A minibinder against a flavodoxin domain

The target is a flavodoxin domain-containing protein from Sellimonas intestinalis, and the binder is a 63-residue miniprotein with three helices.

Target sequence: MKIAIIYATKYGCTKKCVEILKSYLQSDVKVFSAKNSKIDVSQYDTILIGGSVYMGKIQKEITRFCKHNLKQLLKKRVGLFVCCYTPNGINGFFETLFPLELLNHAFYVTCIGGEMNYDKMNFLYRRLFQSLKKIDGFNEGFTEPKILEEEIKALAEKSLK

Starting binder sequence: ESIQEFLNFIIDFLMDFDPDDNEDDFYRFVKNLYKEFKKFGGTDPEAREFFIEILEAFKKVTK

Co-folded model of the target and the binder:
Amino acid sequence: MKIAIIYATKYGCTKKCVEILKSYLQSDVKVFSAKNSKIDVSQYDTILIGGSVYMGKIQKEITRFCKHNLKQLLKKRVGLFVCCYTPNGINGFFETLFPLELLNHAFYVTCIGGEMNYDKMNFLYRRLFQSLKKIDGFNEGFTEPKILEEEIKALAEKSLK
Amino acid sequence: ESIQEFLNFIIDFLMDFDPDDNEDDFYRFVKNLYKEFKKFGGTDPEAREFFIEILEAFKKVTK
């Protein structure tokens, strides 16, 4: 089985999640940035597509890849994932991120979470987080983000079937 | 625009930043976030104070 992972991120958060996903697959897996114009989807049996979210939208490179390759993707096994703080199970959420036809085709669609990298924050990023903590209701509504390894494992298991 | 939506946008950004980031990515995010705030009338005083505080911190670093 040939598996391709197509990902996009602003910097590195999704990349870490993709490395974990690859480790569970234990298969011939090729990893591509969605910015790569030379990806030939026809070579793969299973295509896993995902990215990070910026202000409620998935990275535009993912949207372009999905639209450009839609006909071929509908002939493949497709899994979809996002790195986001928004919880799984919210109706209509994934419809804002991926084409509906692809969502209906995918064998699995999930949020795999993410994590805060507090140690790498510079002064501006630290100040942004501290100012956020001053907003009423933050402490009651905030759950520390985490990588949802059970969802990554579930995506990998379904990919191998 | 609710406070929770505002929080979610900031957390999504903080989960996906460049550790070697230049100030351009940070500034662009704050500008885009402010545009969303203004589209909904800009009436939440906590959100307004948040933007003032962040812009003042940015001026200290960039001066």

The site on the target combines a polar patch around Thr9, Lys10 and Ser52, a cluster including Cys84, Tyr85 and Pro145, a loop bearing Tyr54 and Met55, and a largely hydrophobic helical face from Leu124 to Leu132. The binder's first helix spans these regions, flanked by the other two.

All structures and changes in binding described here are predictions, and none has been measured. Each round mutates the reference, meaning the best design so far, and is judged against it. Mutations are carried forward only when the variant becomes the new reference.

1. D18T underperforms the reference in silico. Binder Asp18, in the loop after the first helix, rests against target Tyr11, and threonine does the same. Binder Ile11 loses its contact with target Leu132, but nothing at the mutated position clearly explains the decline.

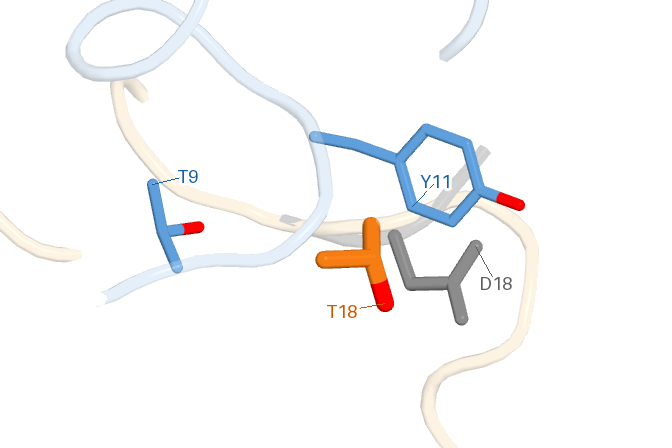
D18T is shown with the old side chain in gray, the new one in orange, and target Thr9 and Tyr11 in blue. Each close-up shows one of several predicted models, with close polar atoms joined by dashes; the discussion ignores those that don't recur across predictions.

2. With I54A, the design underperforms in silico. Ile54, in the binder's third helix, lies against target Arg127, Leu128 and Ser131, whereas alanine holds no lasting contact. A methyl group is probably too small to cover this part of the helical face.

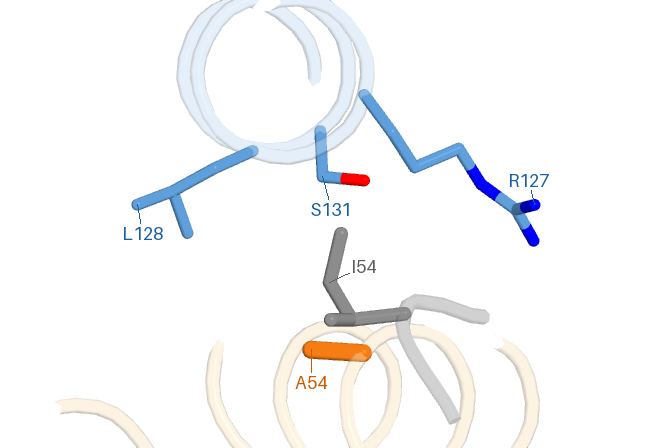
I54A is shown beside target Arg127, Leu128 and Ser131.

3. D16N underperforms by a wide margin in silico. Asp16, in the binder's first helix, hydrogen-bonds to target Thr9, Ser52 and the backbone of Lys10. With asparagine, the binder cannot be placed reliably on the target. Since the two side chains are nearly the same size, the likely cause is the loss of negative charge and the replacement of an acceptor oxygen by a donor group.

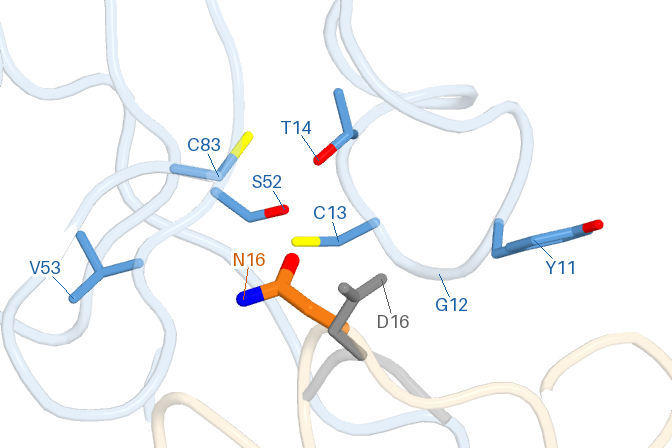
D16N appears among target residues including Tyr11, Gly12, Cys13 and Ser52.

4. Together, L7W, I11F, M15R and N32F greatly underperform in silico. In the reference, binder Leu7 and Ile11 meet hydrophobic target residues including Leu132, binder Met15 nestles among target Cys84, Tyr85 and Pro145, and binder Asn32 hydrogen-bonds to target Tyr54. The variant yields no dependable model of the complex. Added bulk, a charge in place of methionine and a lost hydrogen bond are all plausible causes that this round cannot separate.

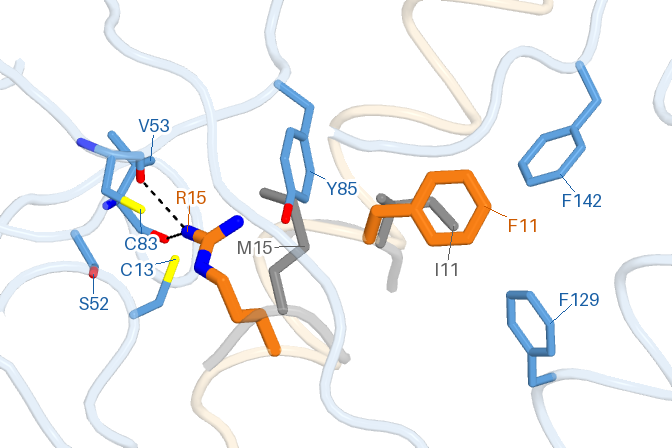
M15R and I11F are shown with target residues including Ser52, Tyr85, Phe129 and Phe142.

5. The D16Q variant underperforms in silico. Glutamine still touches target Ser52 and finds a hydrogen bond to the backbone of target Val53, but gives up the bonds to Thr9, Lys10 and Ser52. Both neutral amides thus fall short of aspartate, suggesting that this patch prefers a short carboxylate.

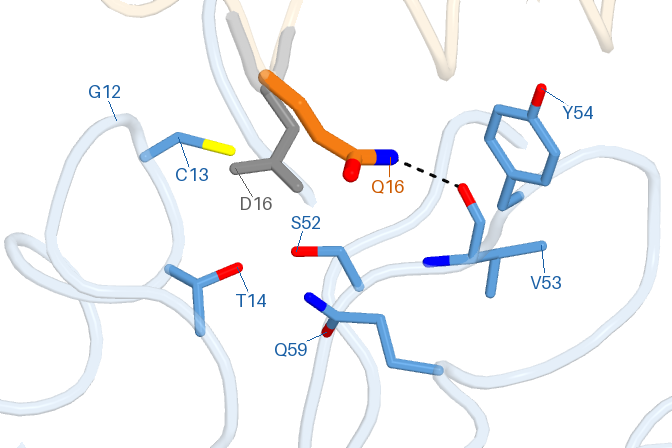
D16Q is drawn near target residues including Gly12, Ser52, Val53 and Tyr54.

6. L7I outperforms in silico, and the variant becomes the reference. At this position in the binder's first helix, isoleucine keeps leucine's contacts with target Leu132 and Phe138 and adds Ile135. The two residues are isomers, so the gain probably reflects how a differently branched side chain fits this hydrophobic surface.

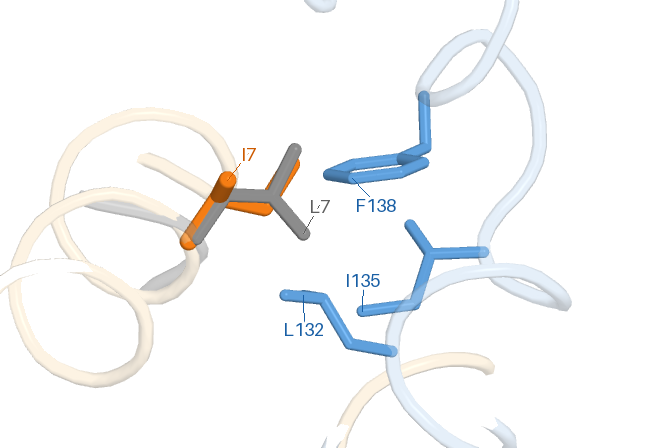
L7I is shown against target Leu132, Ile135 and Phe138.

7. In silico, F29L underperforms the new reference. Phe29, in the binder's second helix, spans target Tyr54, Met55 and Leu128, while leucine only grazes Tyr54 and Tyr125. Contacts are also gained and lost elsewhere, but the simplest reading is that the aromatic ring fills a space that leucine cannot.

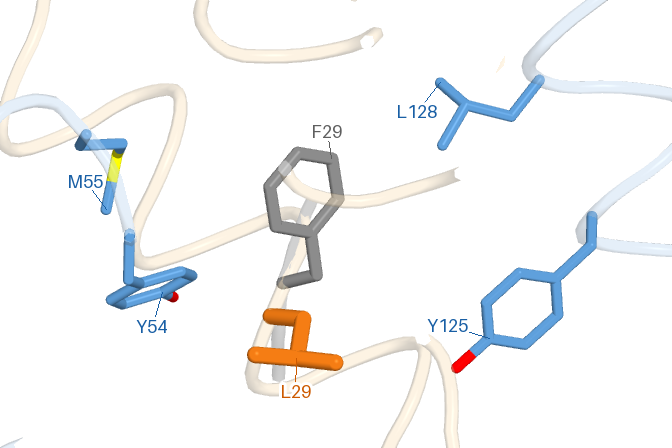
F29L appears with target Tyr54, Met55, Tyr125 and Leu128.

8. F17S outperforms in silico and is carried forward. Binder Phe17, just past the first helix, lies against target Lys120, Met121 and Tyr125, and serine retains only Tyr125. Elsewhere, binder Gln4 gains a hydrogen bond to the backbone of target Gly141, which binder Ile7 now also touches. Binder Ile7 and Ile11 leave target Leu132, and binder Phe6 leaves target Ile135. A small polar loop residue may let the helix settle differently, repaying the lost packing.

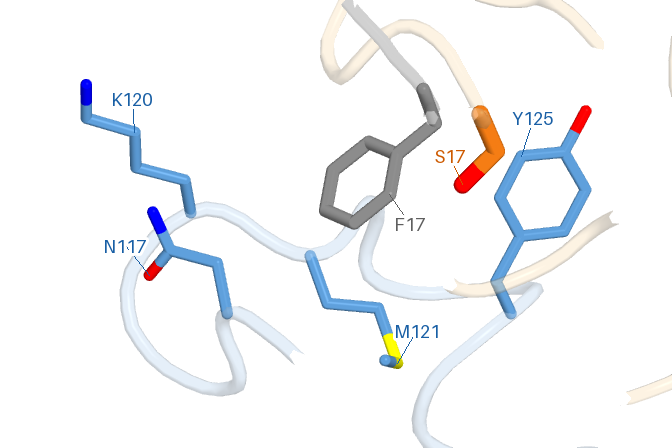
F17S is shown near target Asn117, Lys120, Met121 and Tyr125.

9. The combination of F13L, M15G, E23L and I54F underperforms severely in silico. Beforehand, binder Phe13 meets target Tyr54 and Tyr125, binder Met15 occupies the cluster around target Tyr85, binder Glu23 brushes target Leu124, and binder Ile54 rests on target Leu132. Afterward, the binding arrangement is uncertain. Glycine removes a side chain and tends to destabilize helices, which makes M15G a suspect, although any of the four could contribute.

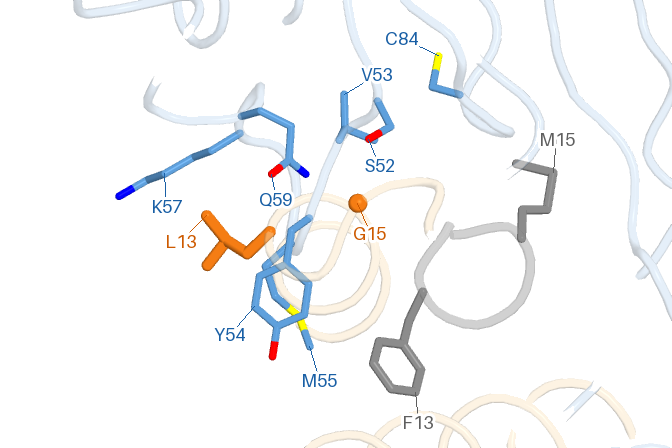
M15G and F13L, with the variant laid onto the earlier design's pose, are shown near target residues including Tyr54, Met55 and Cys84.

10. V61A underperforms in silico. Val61, near the end of the binder's third helix, contacts target Arg127 and Leu128, and its backbone hydrogen-bonds to Arg127. Alanine touches only target Leu124, and the distant contacts with target Gly141 disappear. Valine's bulk may help hold the whole binder in position.

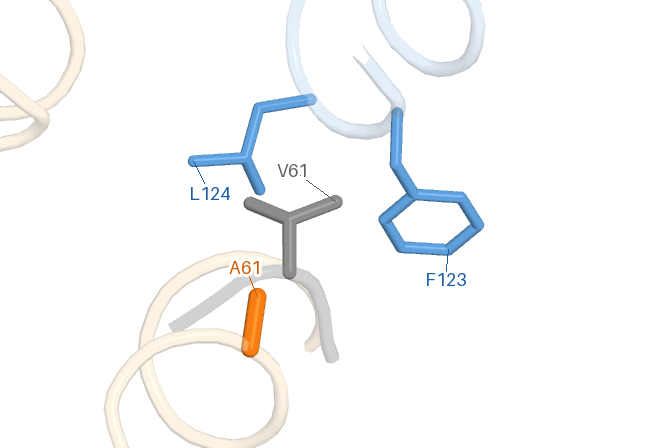
V61A is shown by target Phe123 and Leu124, with the old binder laid onto the new pose.

11. On its own, M15A underperforms heavily in silico. Binder Met15 reaches target Cys84, Tyr85, Gly114, Glu115, Met116 and Pro145, and shortening it leaves no trustworthy placement of the binder. This mutation isolates the position and suggests that the long, flexible, nonpolar side chain is an anchor. Its loss could be enough to explain rounds 4 and 9, without clearing the other mutations there.

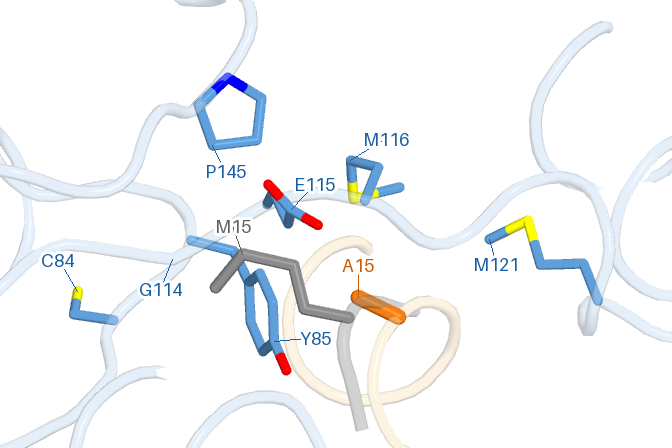
M15A is drawn among target residues including Cys84, Tyr85, Met116 and Pro145.

12. L33T leads the design to underperform markedly in silico. Leu33, in the binder's second helix, leans on target Met55, which threonine scarcely reaches. Binder Ile7 and Ile11 regain target Leu132, while the contacts with target Gly141 are lost. A shorter, more polar residue is probably a poor partner for methionine, though the contacts do not fully explain so large a drop.

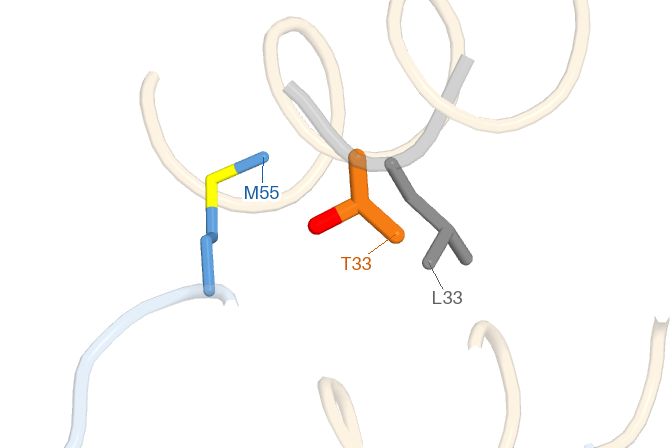
L33T is shown next to target Met55.

13. A variant carrying I7Y, I10L, M15H and D18A strongly underperforms in silico. In the reference, binder Ile7 meets target Phe138 and Gly141, binder Ile10 meets target Leu132, and binder Asp18 makes only glancing contacts. No reliable complex emerges for the variant. Replacing binder Met15 with a rigid, polar ring may well disrupt its packing, but the four effects are confounded.

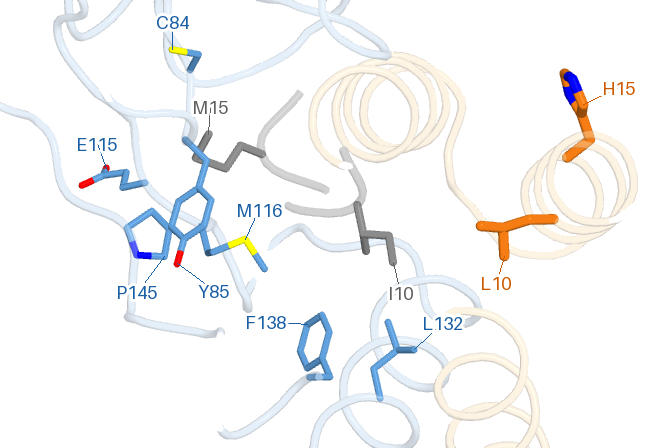
M15H and I10L, with the variant laid onto the earlier design's pose, appear with target residues including Tyr85, Leu132 and Phe138.

14. F6V underperforms the reference in silico. Neither residue makes a persistent target contact from this position in the binder's first helix. Even so, binder Gln4 and Ile7 lose target Gly141, while binder Ile7 and Ile11 pick up target Ile135 and Leu132, respectively. The effect is presumably indirect, perhaps through the seating of the helix.

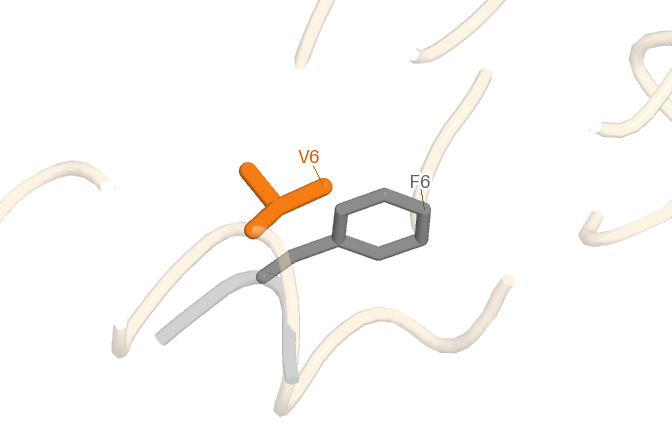
F6V is shown with no target residue close enough to be drawn.

15. With E53D, the binder underperforms in silico. Glu53, in its third helix, lies against target Ile135, and aspartate trades that contact for a salt bridge with target Lys134. An ion pair near solvent often contributes little, and here it may be worth less than the packing of a longer side chain.

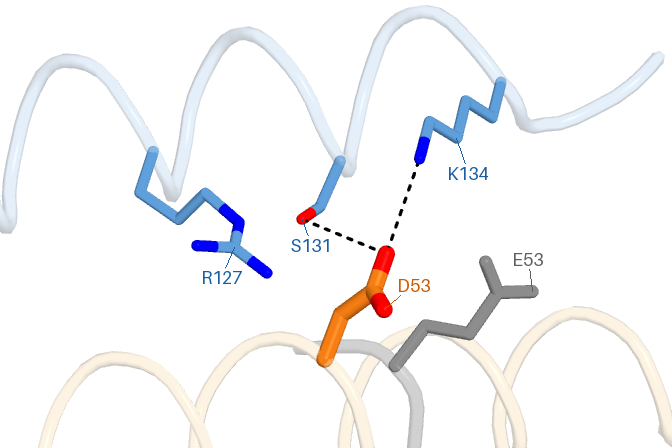
E53D is shown near target Arg127, Ser131 and Lys134, with the old binder laid onto the new pose.

16. Together, I3R, F6V, E53K and K63E outperform in silico, and all four enter the reference. Binder Arg3 brushes target Gly137, where isoleucine had no lasting contact, and binder Lys53 keeps glutamate's contact with target Ile135. Binder positions 6 and 63 remain without steady partners, and binder Phe9 gains target Gly56. These modest changes do not single out a cause. F6V was unfavorable alone, so its cost is apparently either offset or dependent on context.

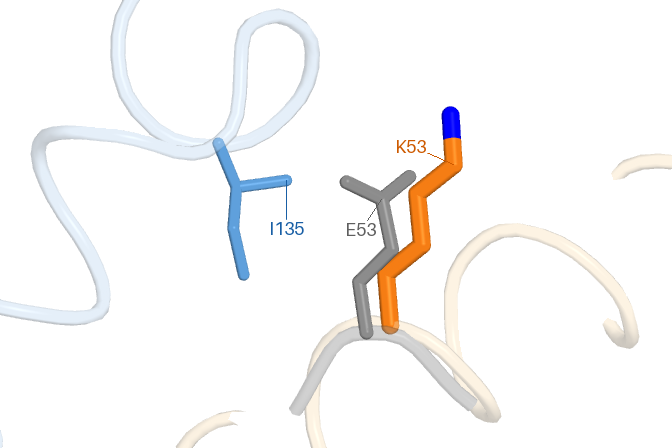
E53K is shown beside target Ile135.

17. F9I performs about level with the reference in silico and is not retained. Phe9, in the binder's first helix, covers target Met55 and Gly56, while isoleucine keeps only Met55. Binder Asn8, Ala57 and Lys60 gain contacts as binder Phe26 loses target Leu124 and Leu128, and these shifts may roughly cancel.

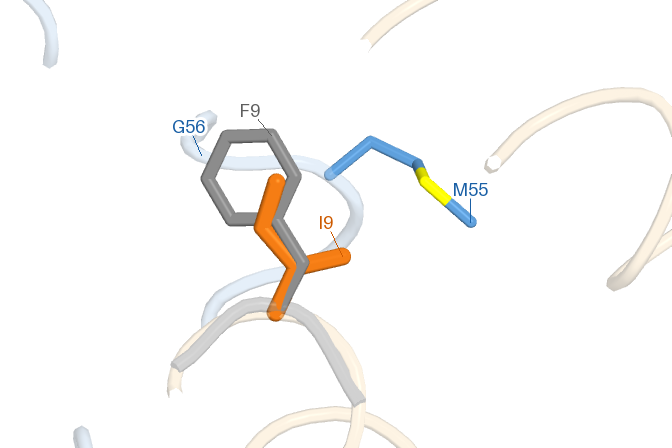
F9I appears with target Met55 and Gly56.

The best design overall is that of round 16, which carries I3R, F6V, L7I, F17S, E53K and K63E. It far outperforms the starting binder in silico, and its interface is predicted with confidence.

Final binder sequence: ESRQEVINFIIDFLMDSDPDDNEDDFYRFVKNLYKEFKKFGGTDPEAREFFIKILEAFKKVTE

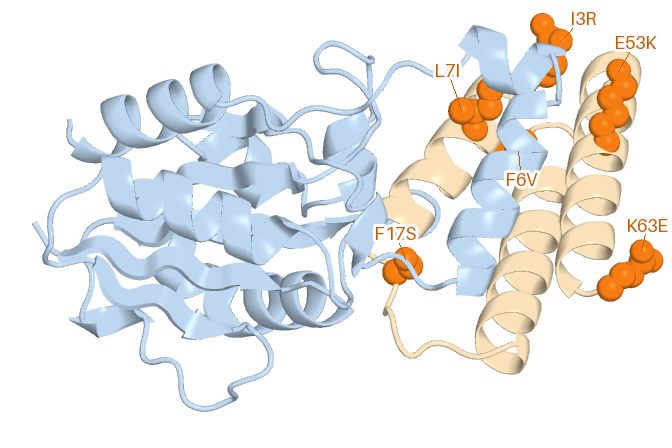
The final complex is shown with the target in pale blue, the binder in pale orange, and side chains that differ from the start as orange spheres.

The predictions favor a binder built around two adjacent anchors on its first helix. Position 15 calls for methionine, reaching into the cluster of target Cys84, Tyr85, Met116 and Pro145. Position 16 calls for aspartate, which in the final model hydrogen-bonds to target Thr9 and Ser52 and to the backbone of Lys10, Tyr11 and Gly12.

Around these anchors, the predictions favor well-fitted hydrophobic side chains: binder Phe29 and especially Leu33 against target Met55, binder Ile54 and Val61 along the helical face, and binder Ile7 by target Phe138. Serine is preferred to phenylalanine at binder position 17 and aspartate to threonine at 18, while position 9 accepts phenylalanine or isoleucine. Position 53 appears to suit a side chain long enough to reach target Ile135. The changes to avoid, as judged by predicted binding, are replacing binder Met15, neutralizing binder Asp16, and shrinking the hydrophobic residues at binder positions 29, 33, 54 and 61.